Q: The target is the antitoxin component of a HicB-family toxin-antitoxin system from Lactobacillaceae.

Target sequence: MKKKFQNVVDAYPVIISYDSNETEYPYFAHIVDLDSDTTGQSLEDVIKMARCAIGDEIIARQDEGLDVPKASRNVQADSKDDIVTYIDINVNKYRATIDNRTVKKTVTIPSYLNELGQEKGINFSEALTNTLREKLNI

Starting minibinder: SLREVLEKLLEDKDITKESRYAVKSMLKYLDRFERWGAADSARREAAAEILREGATASGIYKVHRVMEERHRAVLEARQR

Predicted starting complex, target first:
Amino acid sequence: MKKKFQNVVDAYPVIISYDSNETEYPYFAHIVDLDSDTTGQSLEDVIKMARCAIGDEIIARQDEGLDVPKASRNVQADSKDDIVTYIDINVNKYRATIDNRTVKKTVTIPSYLNELGQEKGINFSEALTNTLREKLNI
Amino acid sequence: SLREVLEKLLEDKDITKESRYAVKSMLKYLDRFERWGAADSARREAAAEILREGATASGIYKVHRVMEERHRAVLEARQR
């Protein structure tokens, strides 16, 4: 049976802490609901990396048939110096942008389009791909 | 074994909260590396990075940096 992933569009709480003893990656992000972590070189960098971590973890859980928890609200930091922020994710968009794999599809098209397309040197795979991107807004 | 060392670190009450999270991540990716096939090469590459770097700030960063760099390369290749 073909796997079908329902999209996840949400904003996950992330607790960001700073470790002055770390010289290269002093920012640490803990993604509360996914028990996933990353680090960063700056606040902007760790936020970017946390979005990747959220996407990576949700995709991994979906692919393994595991539960993807709903994003929590009212998350409290352990320290007054920590930052609690919410980081957005659109999982299907994230999955599409990191997947370089191609698949083969057998399709049927009208013969006149096949003949005229071949005469023009149209790349049928490219044309199909471009049309699908437009219809999916990706 | 690496798993035994990491599991012992989780029992150590003196490690920092961040170190405990990093060790948990290392164990998670050790399990995933063993399960993920060659067809999911981006994830295997990311897991391999954390296994090579250990439970360090650099290793944790690289897990998701590999995916971000792949994302950027895909977008650049799609530019027309």

A: All structures and binding changes here are computed predictions, not measurements.

Q: Consider R43N+M67R in the binder. Does it raise, lower, or preserve binding?

A: It lowers predicted binding. Arg43 lies against the target's Ile59 and forms a salt bridge with Asp63, whereas the shorter, neutral Asn only grazes them. Arg67 adds a salt bridge to the target's Asp56, which Met merely touches. The lost charge pair may outweigh the new one, but the pose also shifts and neither mutation is tested alone.

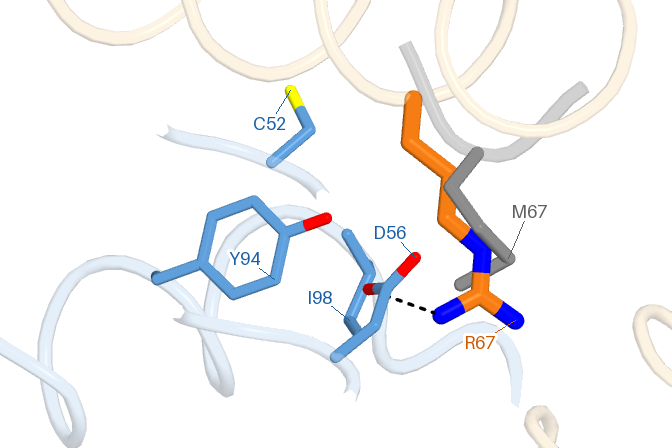
M67R near the target's Asp56 and Ile98, with the old side chain gray, the new one orange and target residues blue. Dashes in these pictures mark polar contacts in a single prediction; the discussion ignores those that don't recur across predictions.

Q: True or false: Y21K would cost the binder some of its binding.

A: True, predicted binding drops sharply. Tyr21, in the binder's second helix, rests on the target's Phe28, His30 and Asp37. With Lys, no reliable pose emerges, which suggests that a flexible, charged chain cannot replace a flat ring here.

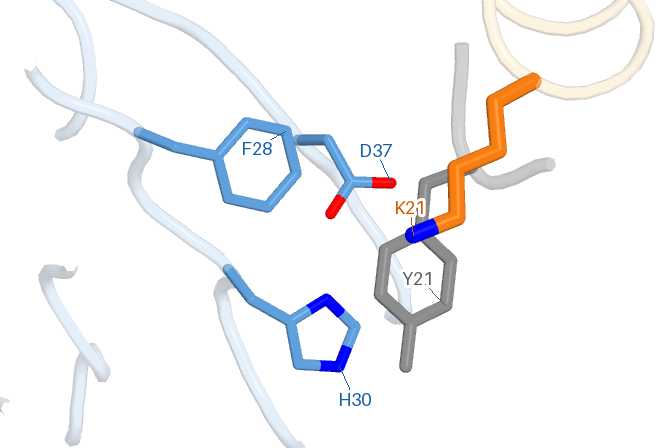
Y21K beside the target's Phe28, His30 and Asp37.

Q: Is S25G something I'd regret ordering, binding-wise?

A: Probably; predicted binding gets worse, and the pose becomes uncertain. Ser25 hydrogen-bonds to the target's Asp37. Gly has no side chain to do that and may also loosen the helix.

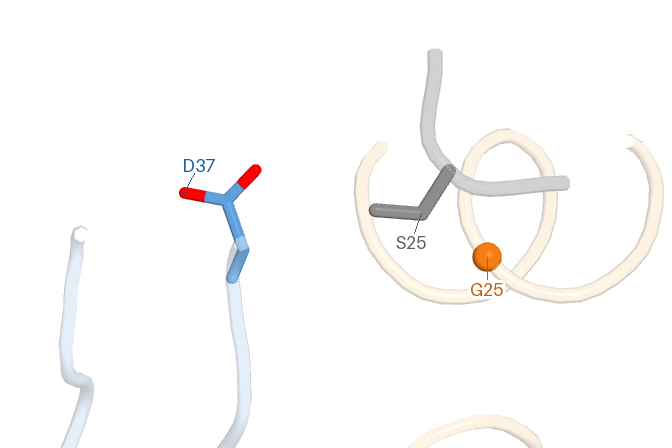
S25G beside the target's Asp37.

Q: With Y21F+V74A, is binding tightened or loosened?

A: Loosened, by the look of the prediction. Phe21 keeps the ring's contact with the target's Phe28 and Asp37 but loses His30, and the pose shifts. Position 74 only skims the target's Thr97 as either Val or Ala. The missing tyrosine hydroxyl is a plausible cause, though not an isolated one.

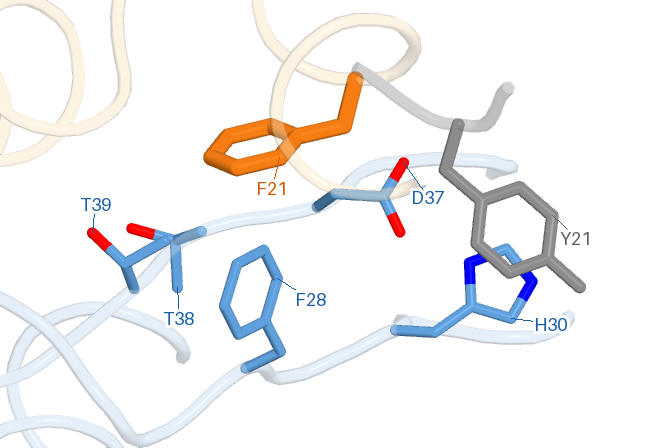
Y21F among the target's Phe28, His30, Asp37 and Thr39.

Q: Does Y21D+M67I lose or gain affinity relative to the working design?

A: It loses a great deal of predicted affinity and has no dependable pose. Asp21 removes the ring and puts a negative charge near the target's Asp37, which could repel it. Replacing Met67, which touches the target's Asp56, may contribute too.

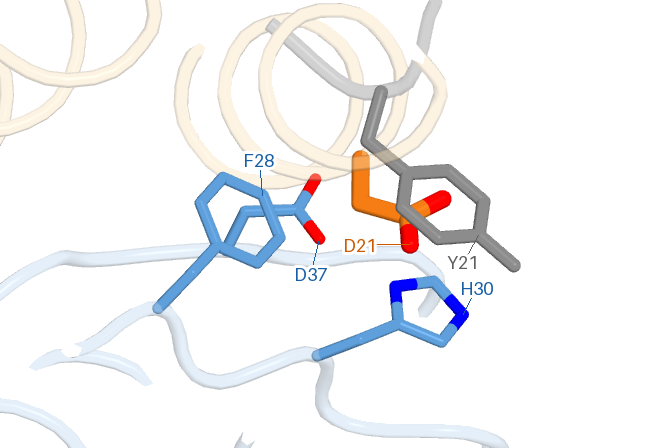
Y21D laid onto the earlier pose, with the target's Phe28, His30 and Asp37.

Q: Consider R43W+R78S. What happens to binding?

A: It is predicted to fall. Trp43 makes no lasting contact, giving up the target's Ile59 and Asp63. Ser78 removes a like-charge encounter with the target's Arg133, but also the packing against it, and just brushes Thr97. Either mutation could be responsible.

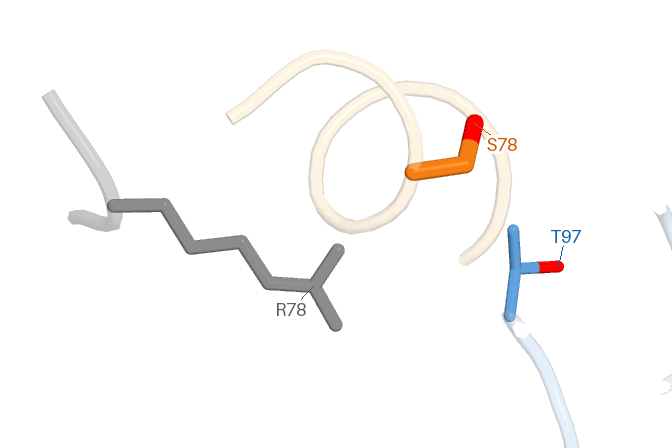
R78S near the target's Thr97, with the old binder laid onto the new pose.

Q: True or false: E18K would cost some binding.

A: True, according to the model. Glu18 hydrogen-bonds to the target's Ser17 and leans on Phe28. Lys instead pairs with the target's Glu22 as the pose shifts, and that salt bridge apparently does not repay the loss.

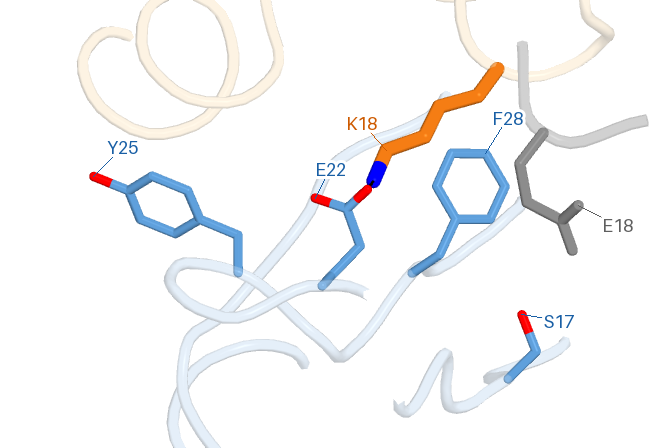
E18K with the target's Ser17, Glu22, Tyr25 and Phe28.

Q: Would I regret ordering K62R?

A: No, it improves predicted binding and becomes the working design. Neither Lys nor Arg at this fourth-helix position holds a contact with the target, so direct contacts don't explain the gain. The pose shifts: binder Lys28, Arg32 and Tyr61 pick up the target's Ser36, Ala60 and Thr39, respectively, while the salt bridge from binder Arg43 to Asp63 disappears.

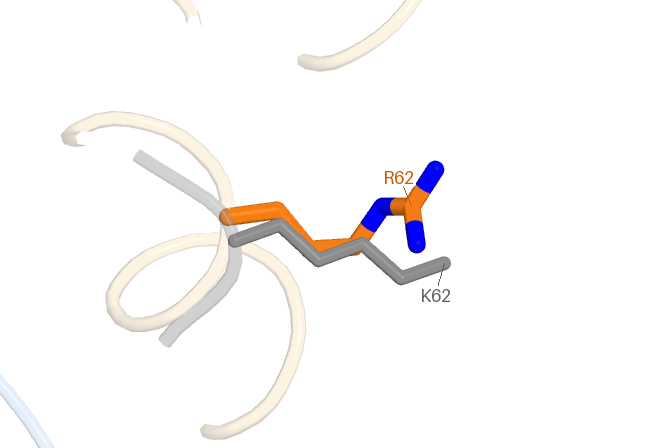
K62R, with no target residue close enough to draw.

Q: With S25N+H71F, is binding tightened or loosened?

A: Tightened considerably in the prediction, and both mutations are carried forward. Asn25 hydrogen-bonds to the backbone of the target's Asp37, the residue Ser also engages. His71 in the working design bonds to the backbone of the target's Asp56 and nestles against Ile59 and Ala60, whereas Phe only grazes Asp56 and Ala60. The binder resettles, bringing its Trp36 against the target's Glu64 and its Tyr61 against Glu22 and Phe28. The gain may come from that new fit, and neither mutation can be credited alone.

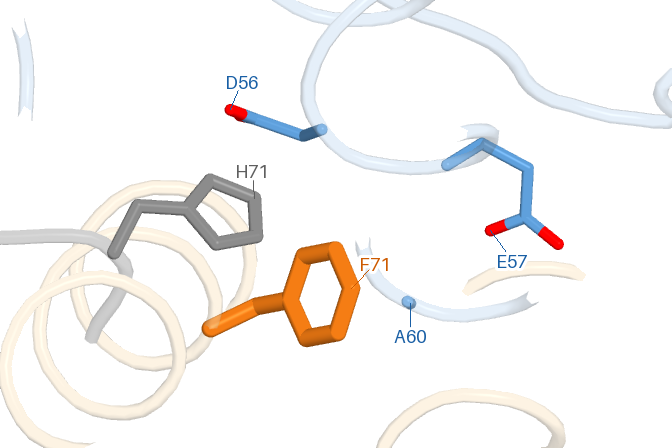
H71F near the target's Asp56, Glu57 and Ala60, with the old binder laid onto the new pose.

Q: Does R72Y lose or gain affinity relative to the working design?

A: It loses heavily in predicted affinity. Arg72, in the fourth helix, now forms a salt bridge with the target's Asp56. Neutral Tyr meets the target's Ile98 instead, and the pose shifts, pulling binder Tyr61 off Glu22 and Phe28. The charge pair probably helps hold the helix in position.

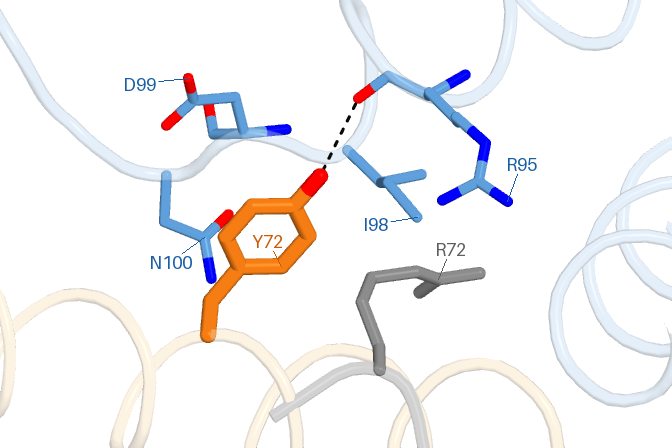
R72Y near the target's Arg95, Ile98 and Asn100, with the old binder laid onto the new pose.

Q: Consider R65I. Does it raise, lower, or preserve binding?

A: It lowers predicted binding greatly. Arg65 lies along the target's Tyr25 and hydrogen-bonds to both the backbone and side chain of Thr39. Ile keeps no stable contact, presumably because it lacks Arg's reach and hydrogen-bond donors.

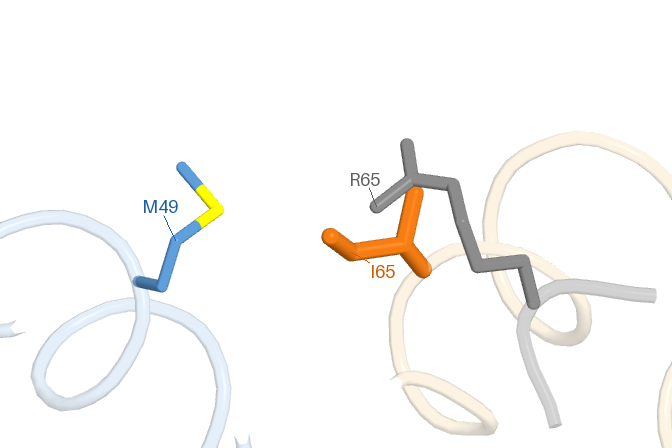
R65I with the target's Met49, the old binder laid onto the new pose.

Q: True or false: A57E would cost some binding.

A: False; predicted binding is retained, and the working design stays as it is. Ala and Glu both only skim the target's Glu22, seemingly too lightly for the added negative charge to matter.

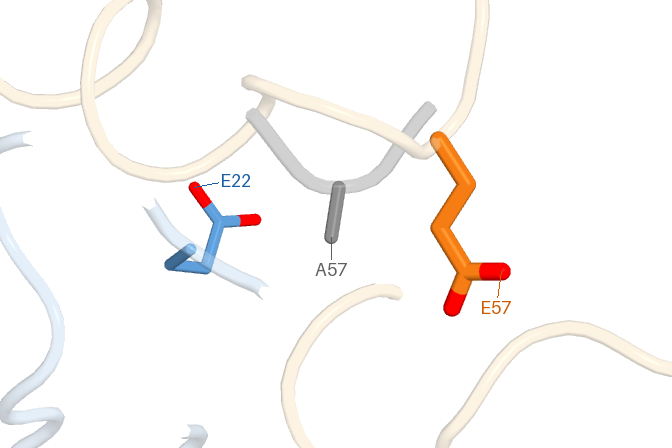
A57E near the target's Glu22.

Q: Is E76V something I'd regret ordering?

A: Not really; predicted binding is about unchanged, and the mutation is not kept. Glu76 touches the target's Ile98 and Asn100, while Val keeps only Ile98. With small gains and losses elsewhere, the acidic group looks dispensable.

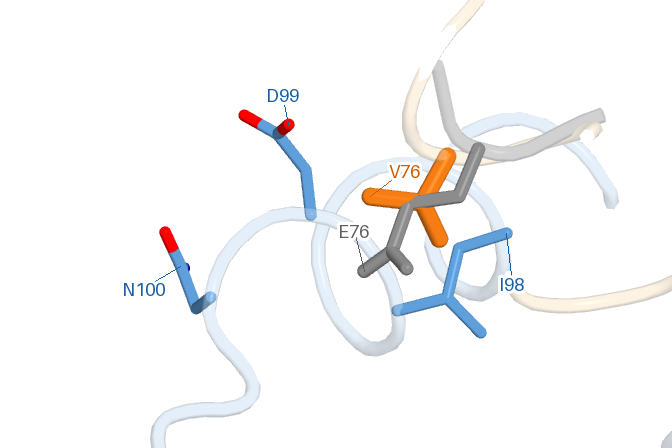
E76V beside the target's Ile98, Asp99 and Asn100.

Q: With R32N, is binding tightened or loosened?

A: Much loosened in the prediction, with no trustworthy pose. Arg32, in the second helix, forms salt bridges with the target's Glu57 and Glu64 and covers Ala60, despite the target's Arg61 nearby. Asn is uncharged and probably too short to span those acids.

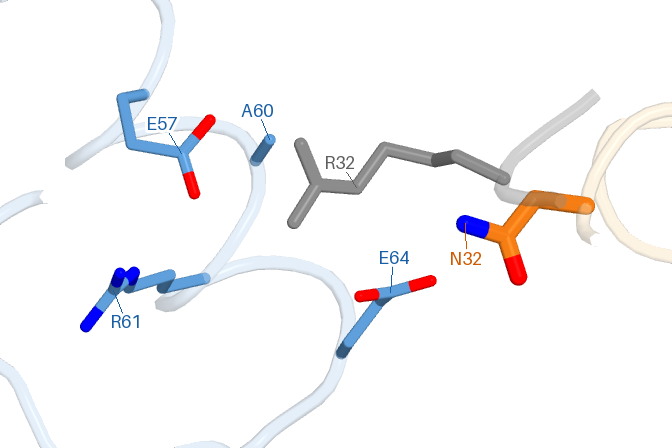
R32N laid onto the earlier pose, with the target's Glu57, Ala60, Arg61 and Glu64.

Q: Does R32K+F71H lose or gain affinity?

A: It loses much of its predicted affinity, and the pose is again uncertain. Lys32 keeps the charge but lacks Arg's broad guanidinium group, which may be needed to engage the target's Glu57 and Glu64 together. However, His71 also undoes an adopted mutation near the target's Asp56 and Ala60, so the blame cannot be assigned.

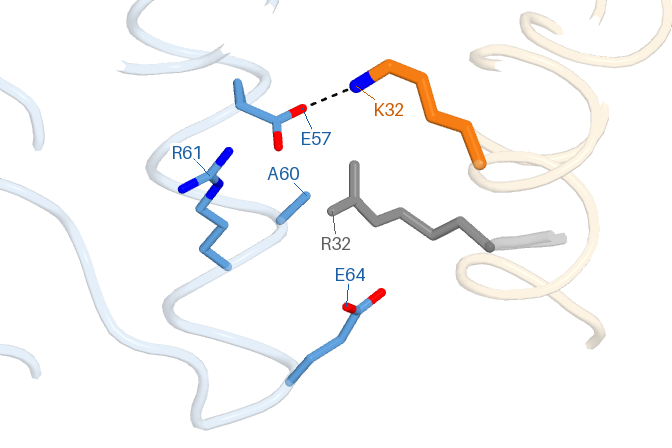
R32K with the target's Glu57, Ala60, Arg61 and Glu64.

Q: Consider R72P. What happens to binding?

A: It falls steeply in the model. The salt bridge to the target's Asp56 goes, Pro holds no contact, and the binder takes a different pose. As with Tyr, the missing charge is a likely cause, and Pro may also distort the helix.

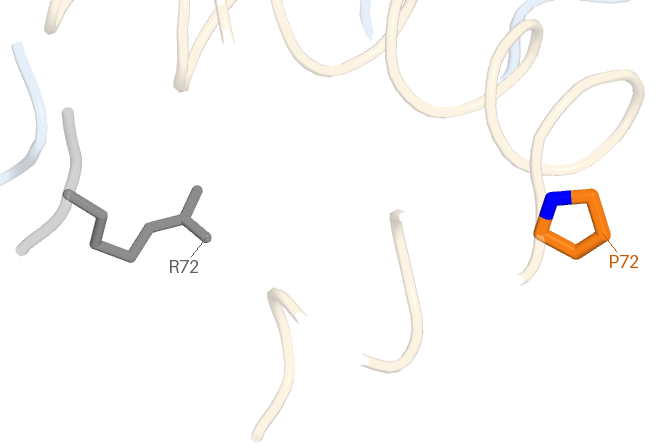
R72P with the old binder laid onto the new pose and no target residue close enough to draw.

Q: True or false: K28R would cost some binding.

A: False; predicted binding holds about level, and Lys stays. Both hydrogen-bond to the backbone of the target's Asp35. Arg trades Lys's links to the target's Ser36 and Glu57 for salt bridges with Asp35 and Asp37, so this acidic patch seems to accept either positive residue.

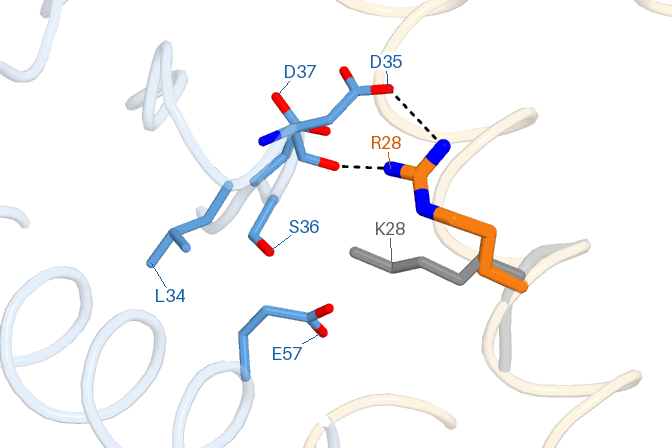
K28R among the target's Asp35, Ser36, Asp37 and Glu57.

Q: Would I regret ordering A57K+E76A?

A: Not really; predicted binding stays much the same, and neither mutation is adopted. Lys57 only brushes the target's Glu22, despite their opposite charges. Ala76, like Val, keeps the target's Ile98 and gives up Asn100.

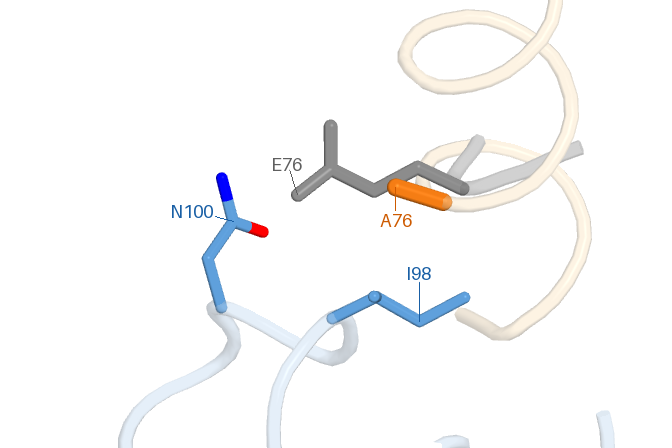
E76A beside the target's Ile98 and Asn100.

Q: Which design is best overall?

A: The one carrying S25N+K62R+H71F, which has a confidently modelled interface and is predicted to bind far better than the start.

Its sequence: SLREVLEKLLEDKDITKESRYAVKNMLKYLDRFERWGAADSARREAAAEILREGATASGIYRVHRVMEERFRAVLEARQR

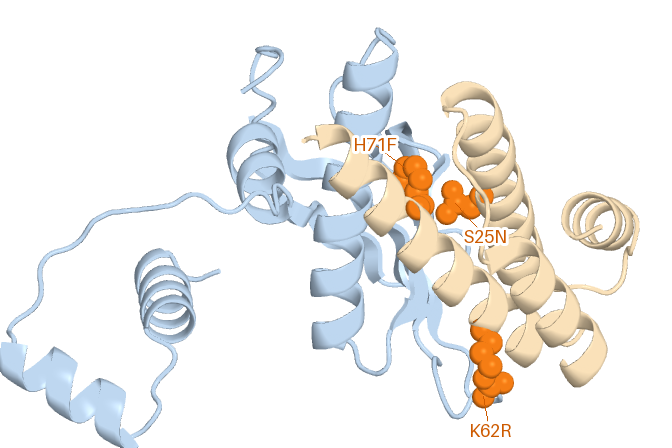
The whole final complex, with the target pale blue, the binder pale orange and side chains that differ from the start as orange spheres.

Q: What does this target want from a binder?

A: The predictions favor long, positive side chains facing its acidic surface. On the binder's second helix, that means Arg32 between the target's Glu57 and Glu64, and Lys or Arg at 28 near Asp35. The same helix does best with Tyr21 on the target's Phe28 and His30, Glu18 at Ser17, and a hydrogen-bonding side chain at 25 for Asp37.

On the fourth helix, they favor Arg65 reaching the target's Thr39 and Arg72 pairing with Asp56. Arg62 helps for unclear reasons, and Asn25 and Phe71 are supported as a pair. Binder positions 57 and 76 tolerate the varied residues tried.

The predictions argue against a charged residue at 21, Gly at 25, reversing the charge at 18, and replacing the arginines at 32, 65 or 72 with neutral residues, whether polar, hydrophobic or helix-breaking.